The target is a putative zinc finger protein from Ixodes scapularis.

Target sequence: MPYRCQMCGKGFKLSSSLKTHQRTHTGERPYKCETCGYRFTVVSNLIRHRRTHTNDKPFTCDKCSKAYSRNEDLLAHGRTHCRAAV

Starting minibinder: PPYSERVFELLEELFEFLKKVFERIVAEGLASKEIKEAADLLMEEFEKTIKRPRSEATMEFARDILSDFANLLEEKMTSEEAEIAEKYIKEIEN

Modelled complex:
Amino acid sequence: MPYRCQMCGKGFKLSSSLKTHQRTHTGERPYKCETCGYRFTVVSNLIRHRRTHTNDKPFTCDKCSKAYSRNEDLLAHGRTHCRAAV
Amino acid sequence: PPYSERVFELLEELFEFLKKVFERIVAEGLASKEIKEAADLLMEEFEKTIKRPRSEATMEFARDILSDFANLLEEKMTSEEAEIAEKYIKEIEN
């Protein structure tokens, strides 16, 4: 693996993977939603989040980025449907 | 313009390459449902983005999408696939 994080030693095949991983150490979140101001470390989470505004689903799961119109639906998702945890 | 037609050609070439890598990963049964959903999202957004009027902002967003797509597939890439992807990524940065 040609790219290694100097903070934790994790190896990567791609320079872009190392750059994105380093944001877990710096807290950098370069991708901002213009509608609500939430910030994301990866562009895919911003893209998924943007769709919640066009579908009126502002309550987004931090783990899998699924979105709901109501906070209670997000909470129910976290209890029974989120498969992001091992 | 601060960007060139070559950069957009490279973005499209990288996109087609990453799609082939993704198809192999799926065919070998190595892609979780979550990976498939994320890949579909990124492919759809790239296609929408590349159809917009060309600008530096559009180029940067398209590049970020492909970077994230490559990162998504990285664990399941072969060493050869990773070398090819990295060559495109470096060339696009220039």
């Amino acid at each position: 693996m040609p790219y290694r994080c100097q903070m934790c030693g994790k190896g990567f095949k791609l320079s872009s993977s190392l750059k994105t991983h380093q944001r877990t150490h710096t807290g950098e979140r370069p991708y901002k939603c213009e509608t609500c101001g939430y910030r994301f470390t990866v562009v895919s989470n911003l893209i998924r989040h943007r769709r919640t505004h066009t579908n009126d689903k502002p309550f987004t799961c931090d783990k899998c980025s699924k979105a709901y119109s109501r906070n209670e639906d997000l909470l129910a998702h976290g209890r029974t449907h989120c498969r992001a945890a091992v | 313009p601060p960007y060139s037609e070559r950069v957009f050609e490279l973005l499209e070439e990288l996109f087609e390459f990453l799609k082939k890598v993704f198809e192999r990963i799926v065919a070998e049964g190595l892609a979780s449902k979550e990976i498939k959903e994320a890949a579909d999202l990124l492919m759809e957004e790239f296609e929408k983005t590349i159809k917009r009027p060309r600008s530096e902002a559009t180029m940067e967003f398209a590049r970020d999408i492909l970077s994230d797509f490559a990162n998504l597939l990285e664990e399941k890439m072969t060493s050869e696939e990773a070398e090819i992807a990295e060559k495109y990524i470096k060339e696009i940065e220039n």

Every structure and every change in binding described here was computed by a model, and none was measured.

In the first trial, introducing D64A into the binder increased its predicted affinity. Asp64, on the binder's third helix, had rested against the target's Tyr31 and Val43, and alanine kept both contacts. The likely benefit was that a charged group no longer had to give up water beside an aromatic ring and a greasy side chain. This design became the template, the best so far and the base for further edits.

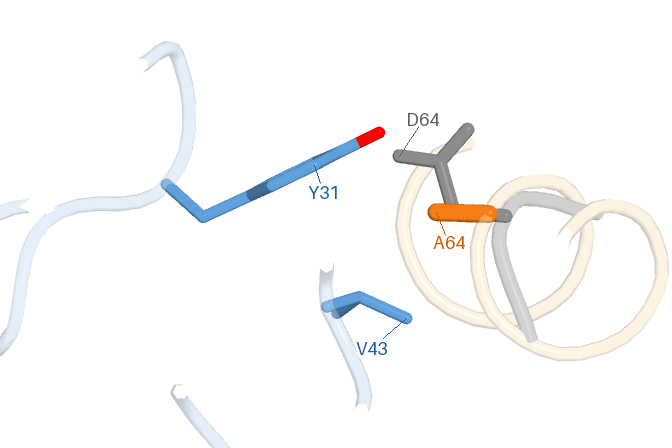
D64A beside the target's Tyr31 and Val43, with the old side chain in gray, the new one in orange and target residues in blue. Dashes in these pictures mark polar contacts in a single prediction; the text counts only contacts that most of the models share.

Once F61N/E75M/E93Q was made, the binder was predicted to grip more loosely than the template. Its Phe61 had covered the target's Val43 and Ile47, whereas the small, polar asparagine made no lasting contact. Gln93 gave up a salt bridge to the target's Lys19, though Met75 reached the target's Met1. Uncovering the hydrophobic patch was a plausible cost, but the three edits could not be separated.

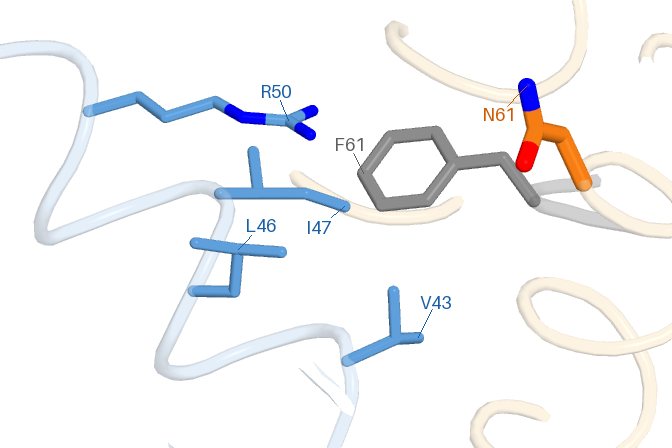
F61N with the target's Val43, Leu46, Ile47 and Arg50.

For E45K, the computed verdict was unfavorable. Glu45, on the binder's second helix, had leaned on the target's Ile47 and formed a salt bridge with Arg51. Lysine still touched Ile47, but lost the bridge and brought a positive charge near the target's Arg50. The binder's Asn71 also lost some contact with Ser16. This arginine-rich target helix apparently preferred an acid opposite it.

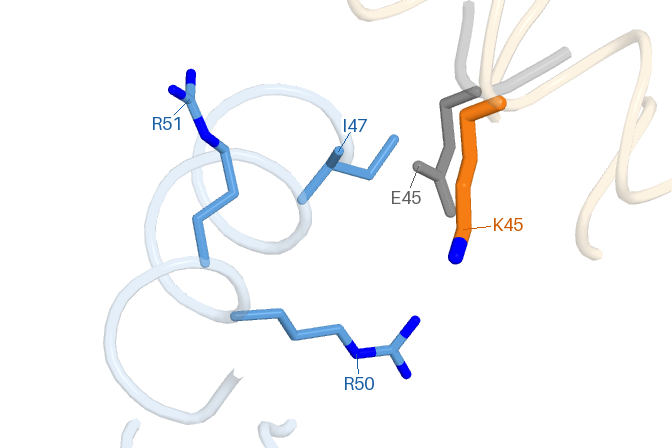
E45K with the target's Ile47, Arg50 and Arg51.

With A64L/E86M/K90V, the model expected binding to fall sharply. It could not place the binder reliably, so we had no new contacts to read. The binder's Glu86, on the fourth helix, had hydrogen-bonded to the target's Tyr3 and Ser15, which methionine could hardly replace, while Lys90 had only grazed them. Leucine may also have been too bulky for the space Ala64 occupied.

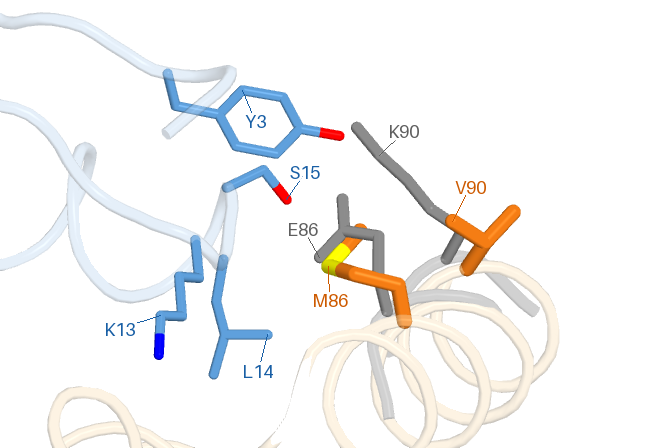
E86M/K90V with the target's Tyr3, Lys13, Leu14 and Ser15.

Introducing E44R/S67Y left the predicted affinity about the same. On the binder's second helix, Arg44 lost the salt bridge that glutamate had made with the target's Arg51. On the third, Tyr67 settled against the target's Ser16, which serine had only brushed, while the binder's Asn71 lost part of its hold there. Gains and losses may have canceled, and the template stayed.

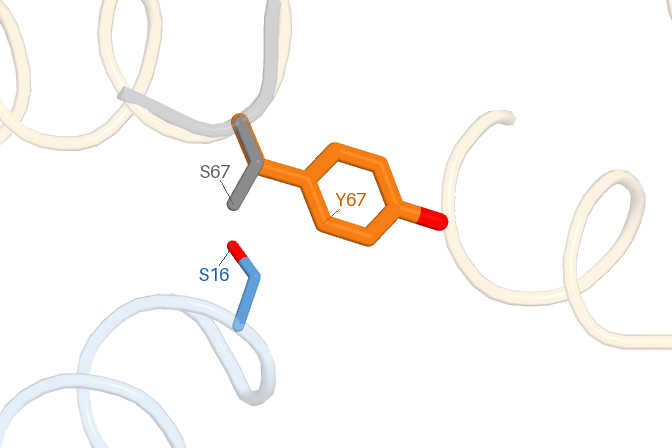
S67Y beside the target's Ser16.

Once S4L/L41F was made, the modelled grip tightened. Leu41, on the binder's second helix, had touched the target's Ile47, Arg48 and Arg51. Phenylalanine kept these and added Ser44, and the binder's Ile65 came onto Ile47, although a few neighboring contacts went, including Glu44's salt bridge. A broad ring probably suited the isoleucine and the long arginine stems. Binder position 4 had no regular target contact, making L41F the likelier cause, but both edits entered the template.

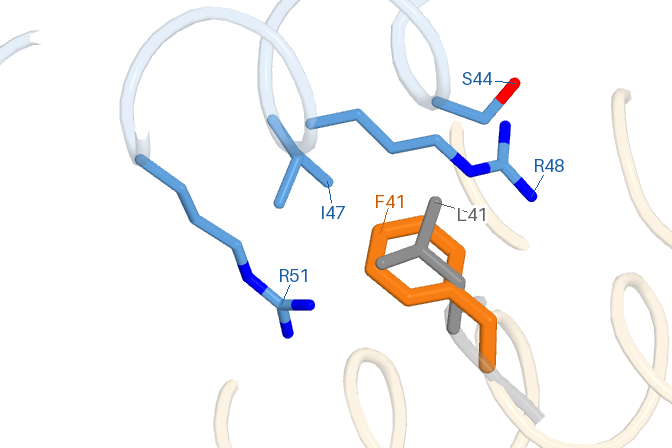
L41F against the target's Ser44, Ile47, Arg48 and Arg51.

For E75D/E86D/E93D, the predicted verdict was neutral. Each edit shortened a binder acid by one carbon. Asp86 preserved the hydrogen bonds to the target's Tyr3 and Ser15, but Asp75 lost a backbone hydrogen bond to Lys13, and Asp93 no longer bridged to Lys19. The binder's Ile89 gained contact with Ser16. Either acid seemed to serve at 86, and the two lost bonds appeared dispensable. The template was unchanged.

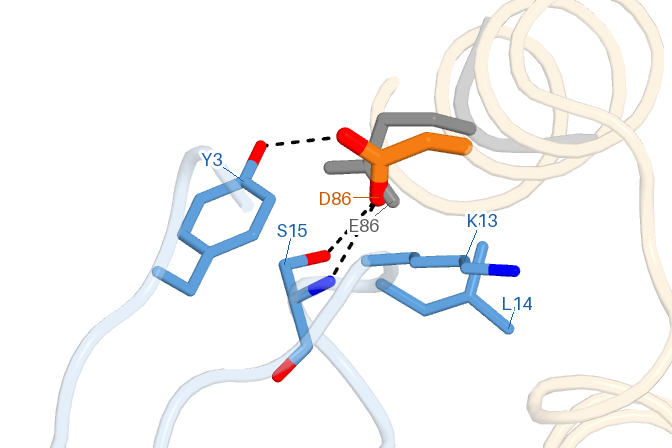
E86D with the target's Tyr3, Lys13, Leu14 and Ser15.

With F41K/D68E/E74D, binding was expected to fall. The binder's Lys41 held none of the ring's contacts, and Glu45 lost its salt bridge to the target's Arg51. On the third helix, Glu68 and Asp74 kept their predecessors' hydrogen bonds, though Asp74 no longer touched the target's Phe12. I would suspect the lysine most, since it replaced hydrophobic packing with a positive charge facing arginines.

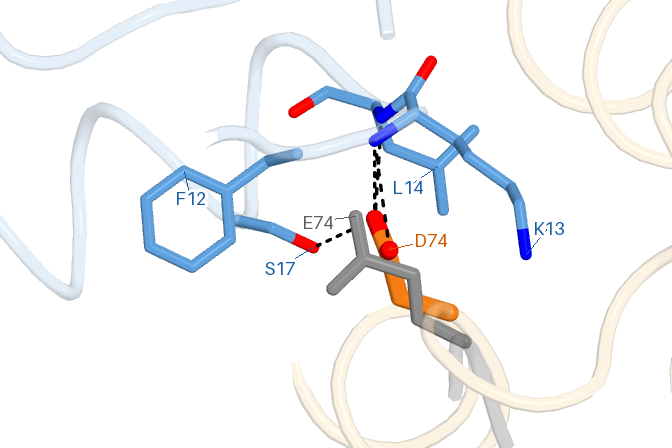
E74D with the target's Phe12, Lys13, Leu14 and Ser17.

Introducing F61W/E86R greatly decreased the predicted affinity. The binder's larger Trp61 kept the target's Val43 but left Ile47 for Leu46 and Arg50, while Ile65 also lost Ile47 and Glu45 lost its salt bridge. Arg86 reached the target's Pro2 and the Lys13 backbone, but abandoned the hydrogen bonds to Tyr3 and Ser15. Both ends of the interface were disturbed, so either edit could have been responsible.

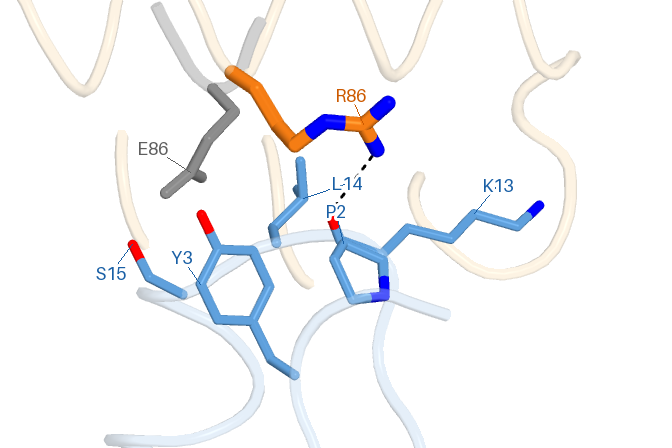
E86R with the target's Pro2, Tyr3, Lys13, Leu14 and Ser15.

Once S67G/E74K was made, the predicted grip became far looser, with no dependable binding arrangement. The binder's Glu74 had nestled against the target's loop from Phe12 to Leu14, hydrogen-bonding to its backbone and to Ser17. A lysine side chain cannot accept hydrogen bonds, and here it would approach the target's Lys13. Glycine at 67 removed little contact but might have destabilized the binder's third helix.

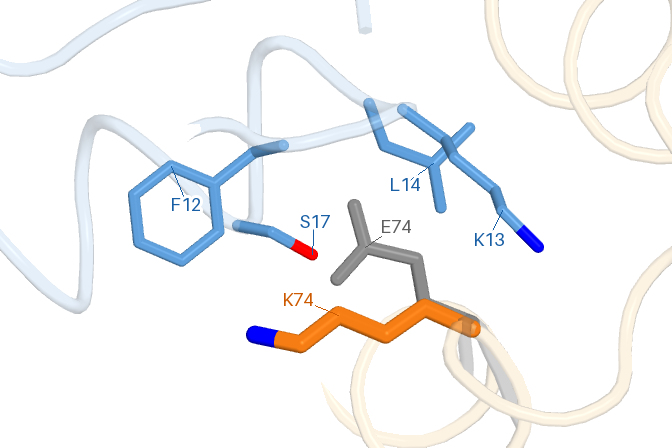
E74K, laid onto the earlier design's pose, with the target's Phe12, Lys13, Leu14 and Ser17.

For D68E alone, the computed verdict was neutral. The binder's Asp68 had hydrogen-bonded to the backbone of the target's Val43 and Ser44, and to the Ser44 side chain. Glutamate did the same and added packing on Val42 and Ser44. Acids suit the exposed backbone amides at the start of a helix, and here either length seemed adequate. We kept the template, and this result pointed to F41K or E74D for the earlier combined loss.

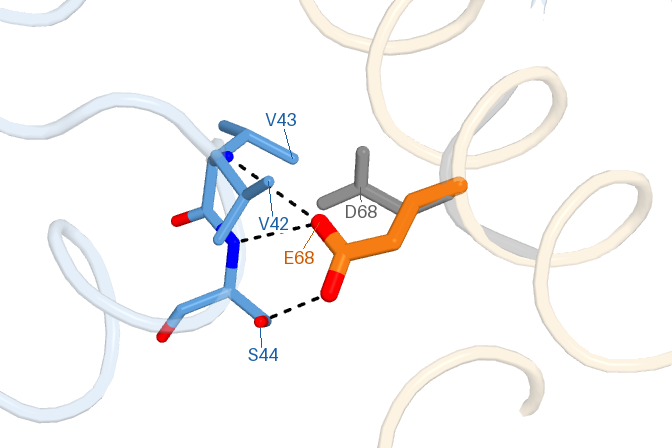
D68E beside the target's Val42, Val43 and Ser44.

With F41L/A64E, the model expected a steep fall in binding. Returning to leucine surrendered the contact with the target's Ser44, and the binder's Ile65 came off Ile47. Glu64 gained a hydrogen bond to the target's Tyr31 but lost Val43. The edits together reversed the direction of both earlier gains, and the new bond probably could not repay the cost of putting a charge back beside that patch.

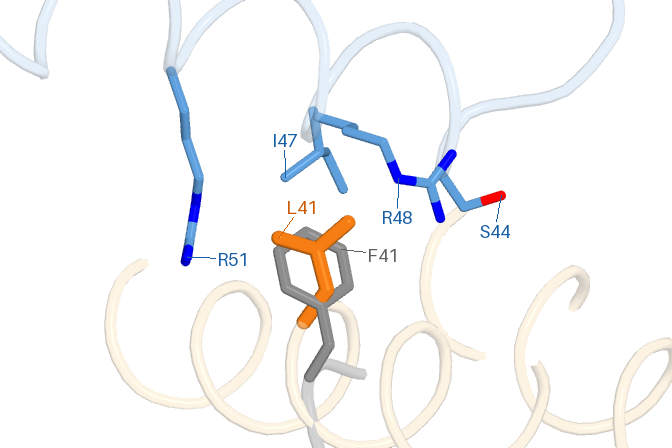
F41L with the target's Ser44, Ile47, Arg48 and Arg51.

Introducing F41Q/I65W/A70I severely reduced the predicted affinity, and the model found no convincing complex. The binder's Phe41 and Ile65 had both rested on the target's Ile47. Making one polar and the other much bulkier could have spoiled that shared fit. The binder's Ala70 had only skimmed the target's Leu14, and the part isoleucine played remained unknown.

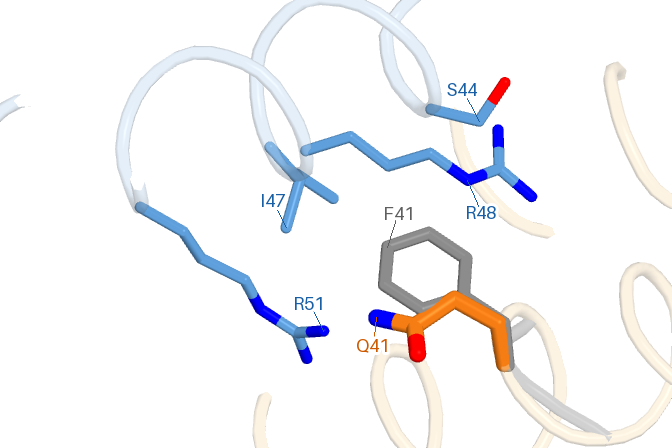
F41Q, laid onto the earlier design's pose, with the target's Ser44, Ile47, Arg48 and Arg51.

Once A64G/A70L was made, the binder was expected to hold more loosely. Without alanine's methyl group, its Gly64 scarcely reached the target's Tyr31 and Val43. Leu70 did pack against the target's Leu14, and a few other contacts appeared, but the binder's Asn71 lost hydrogen bonds to Ser16 and Ser17. The added packing apparently did not compensate for those losses or for glycine's poor fit in a helix.

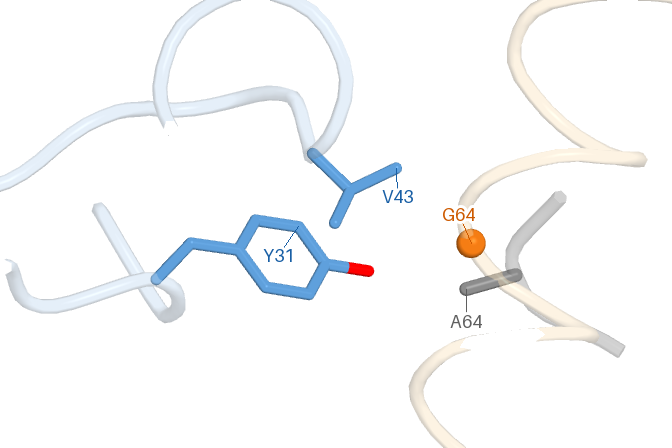
A64G beside the target's Tyr31 and Val43.

For E9K, the predicted verdict was neutral. This position lay on the binder's first helix, and neither glutamate nor lysine made lasting contact with the target. Unlike the charge reversal at binder position 45, this one was presumably too remote to matter, and it was not carried forward.

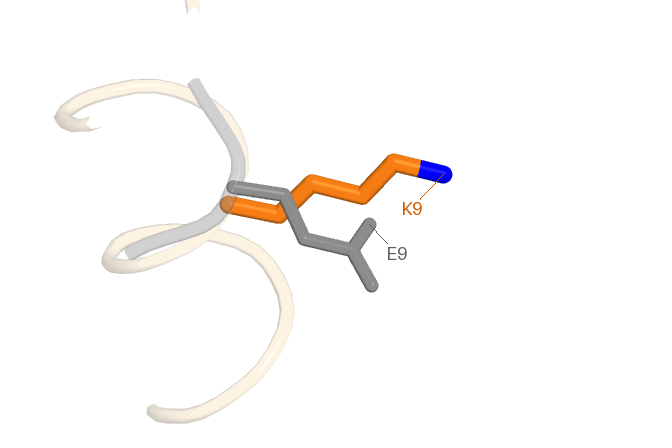
E9K, with no target residue close enough to be drawn.

With A38L/D68E/L72S, the model expected binding to rise. Leu38, on the binder's second helix, grazed the target's Ser44 and Arg48, where alanine had grazed only Arg48. Glu68 again kept its hydrogen bonds and packed on Val42 and Ser44, while binder position 72 stayed out of regular contact. Since D68E alone had been neutral, the gain probably needed at least one other edit, though the contacts did not explain it. All three joined the template.

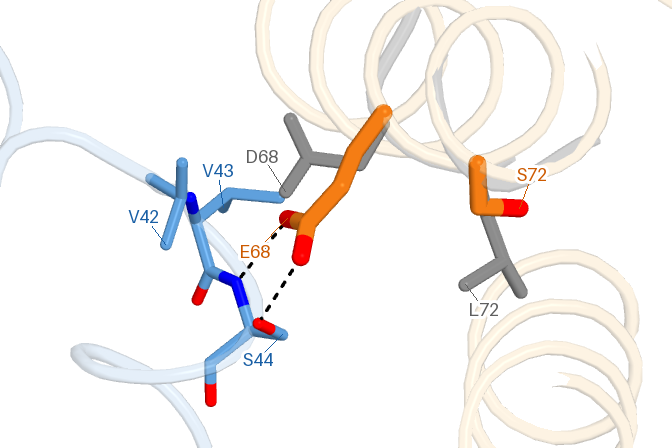
D68E/L72S with the target's Val42, Val43 and Ser44.

Introducing S67L/N71L/A82R lowered the predicted affinity by a wide margin. The binder's Asn71 had woven hydrogen bonds to the target's Ser16, Ser17 and Thr20, and leucine could only lean on the latter two. Leu67 still just brushed Ser16. Arg82 touched the target's Lys13 as alanine had, but now with a like charge, and two binder backbone bonds to Lys13 disappeared. Losing the asparagine network was a likely cause, perhaps compounded by repulsion.

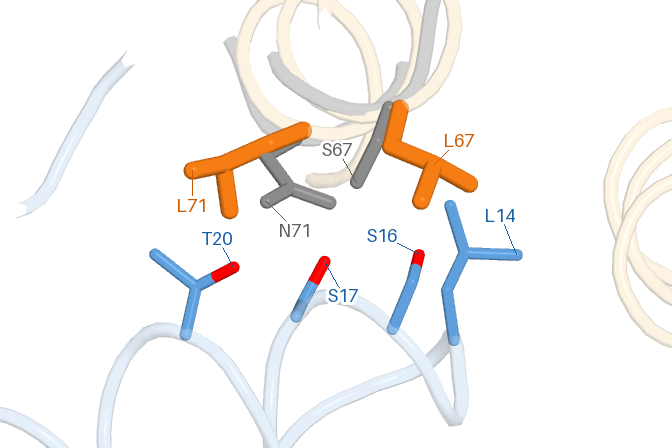
N71L/S67L with the target's Leu14, Ser16, Ser17 and Thr20.

Once K20P/S67F was made, the binder was predicted to grip more tightly. Its Phe67 lay against the target's Ser16, and its Glu86 and Ile89 gained contact with Leu14. Tyrosine had reached Ser16 too, without a net gain, but alongside a lost salt bridge and weakened Asn71 contacts. Here that network survived, so the ring may have added useful coverage. Binder position 20 made no regular target contact, though an indirect effect of proline remained possible. Both edits were kept.

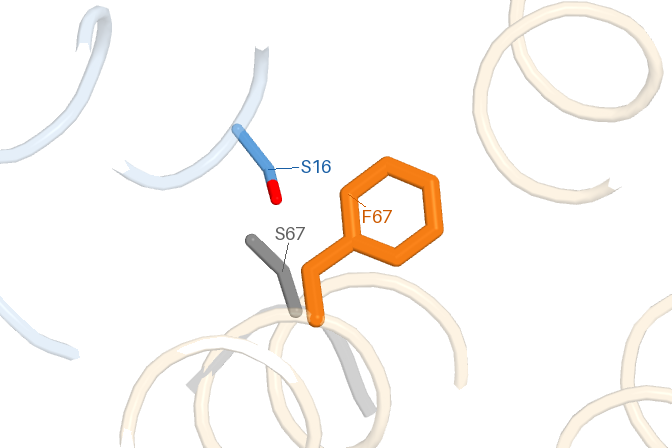
S67F beside the target's Ser16.

That design was the best overall, with a confidently modelled interface and far better predicted binding than the start. It carried S4L/K20P/A38L/L41F/D64A/S67F/D68E/L72S.

Final sequence: PPYLERVFELLEELFEFLKPVFERIVAEGLASKEIKELADFLMEEFEKTIKRPRSEATMEFARAILFEFANSLEEKMTSEEAEIAEKYIKEIEN

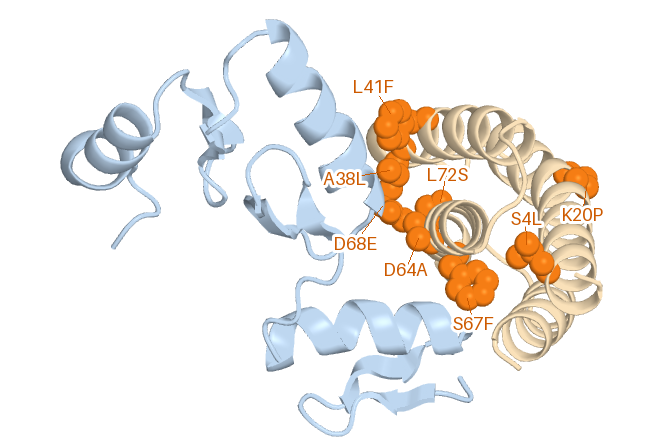
The final complex, with the target in pale blue, the binder in pale orange and side chains that differ from the start as orange spheres.

So what did this target want? Around its Val43 and Ile47, the predictions favored a fitted hydrophobic surface: phenylalanine at binder positions 41 and 61, isoleucine at 65 and a small alanine at 64. They also favored glutamate at 45, facing the target's Arg51, and either acid at 68, meeting the backbone of Val43 and Ser44.

Along the target's stretch from Lys13 to Thr20, together with Tyr3, the predictions favored hydrogen bonding from the binder's Asn71, Glu74 and an acid at 86, with an aromatic ring at 67 as a possible addition over Ser16.

Designs were predicted to fare worse with positive charges at binder positions 41, 45, 74, 82 or 86, greasy replacements at 71 or 86, polar residues at 41 or 61, tryptophan at 61 or 65, or any tested alternative to alanine at 64. Most of those warnings came from combined edits, so the firmest preferences were the two tested alone: alanine over aspartate at 64, and glutamate over lysine at 45.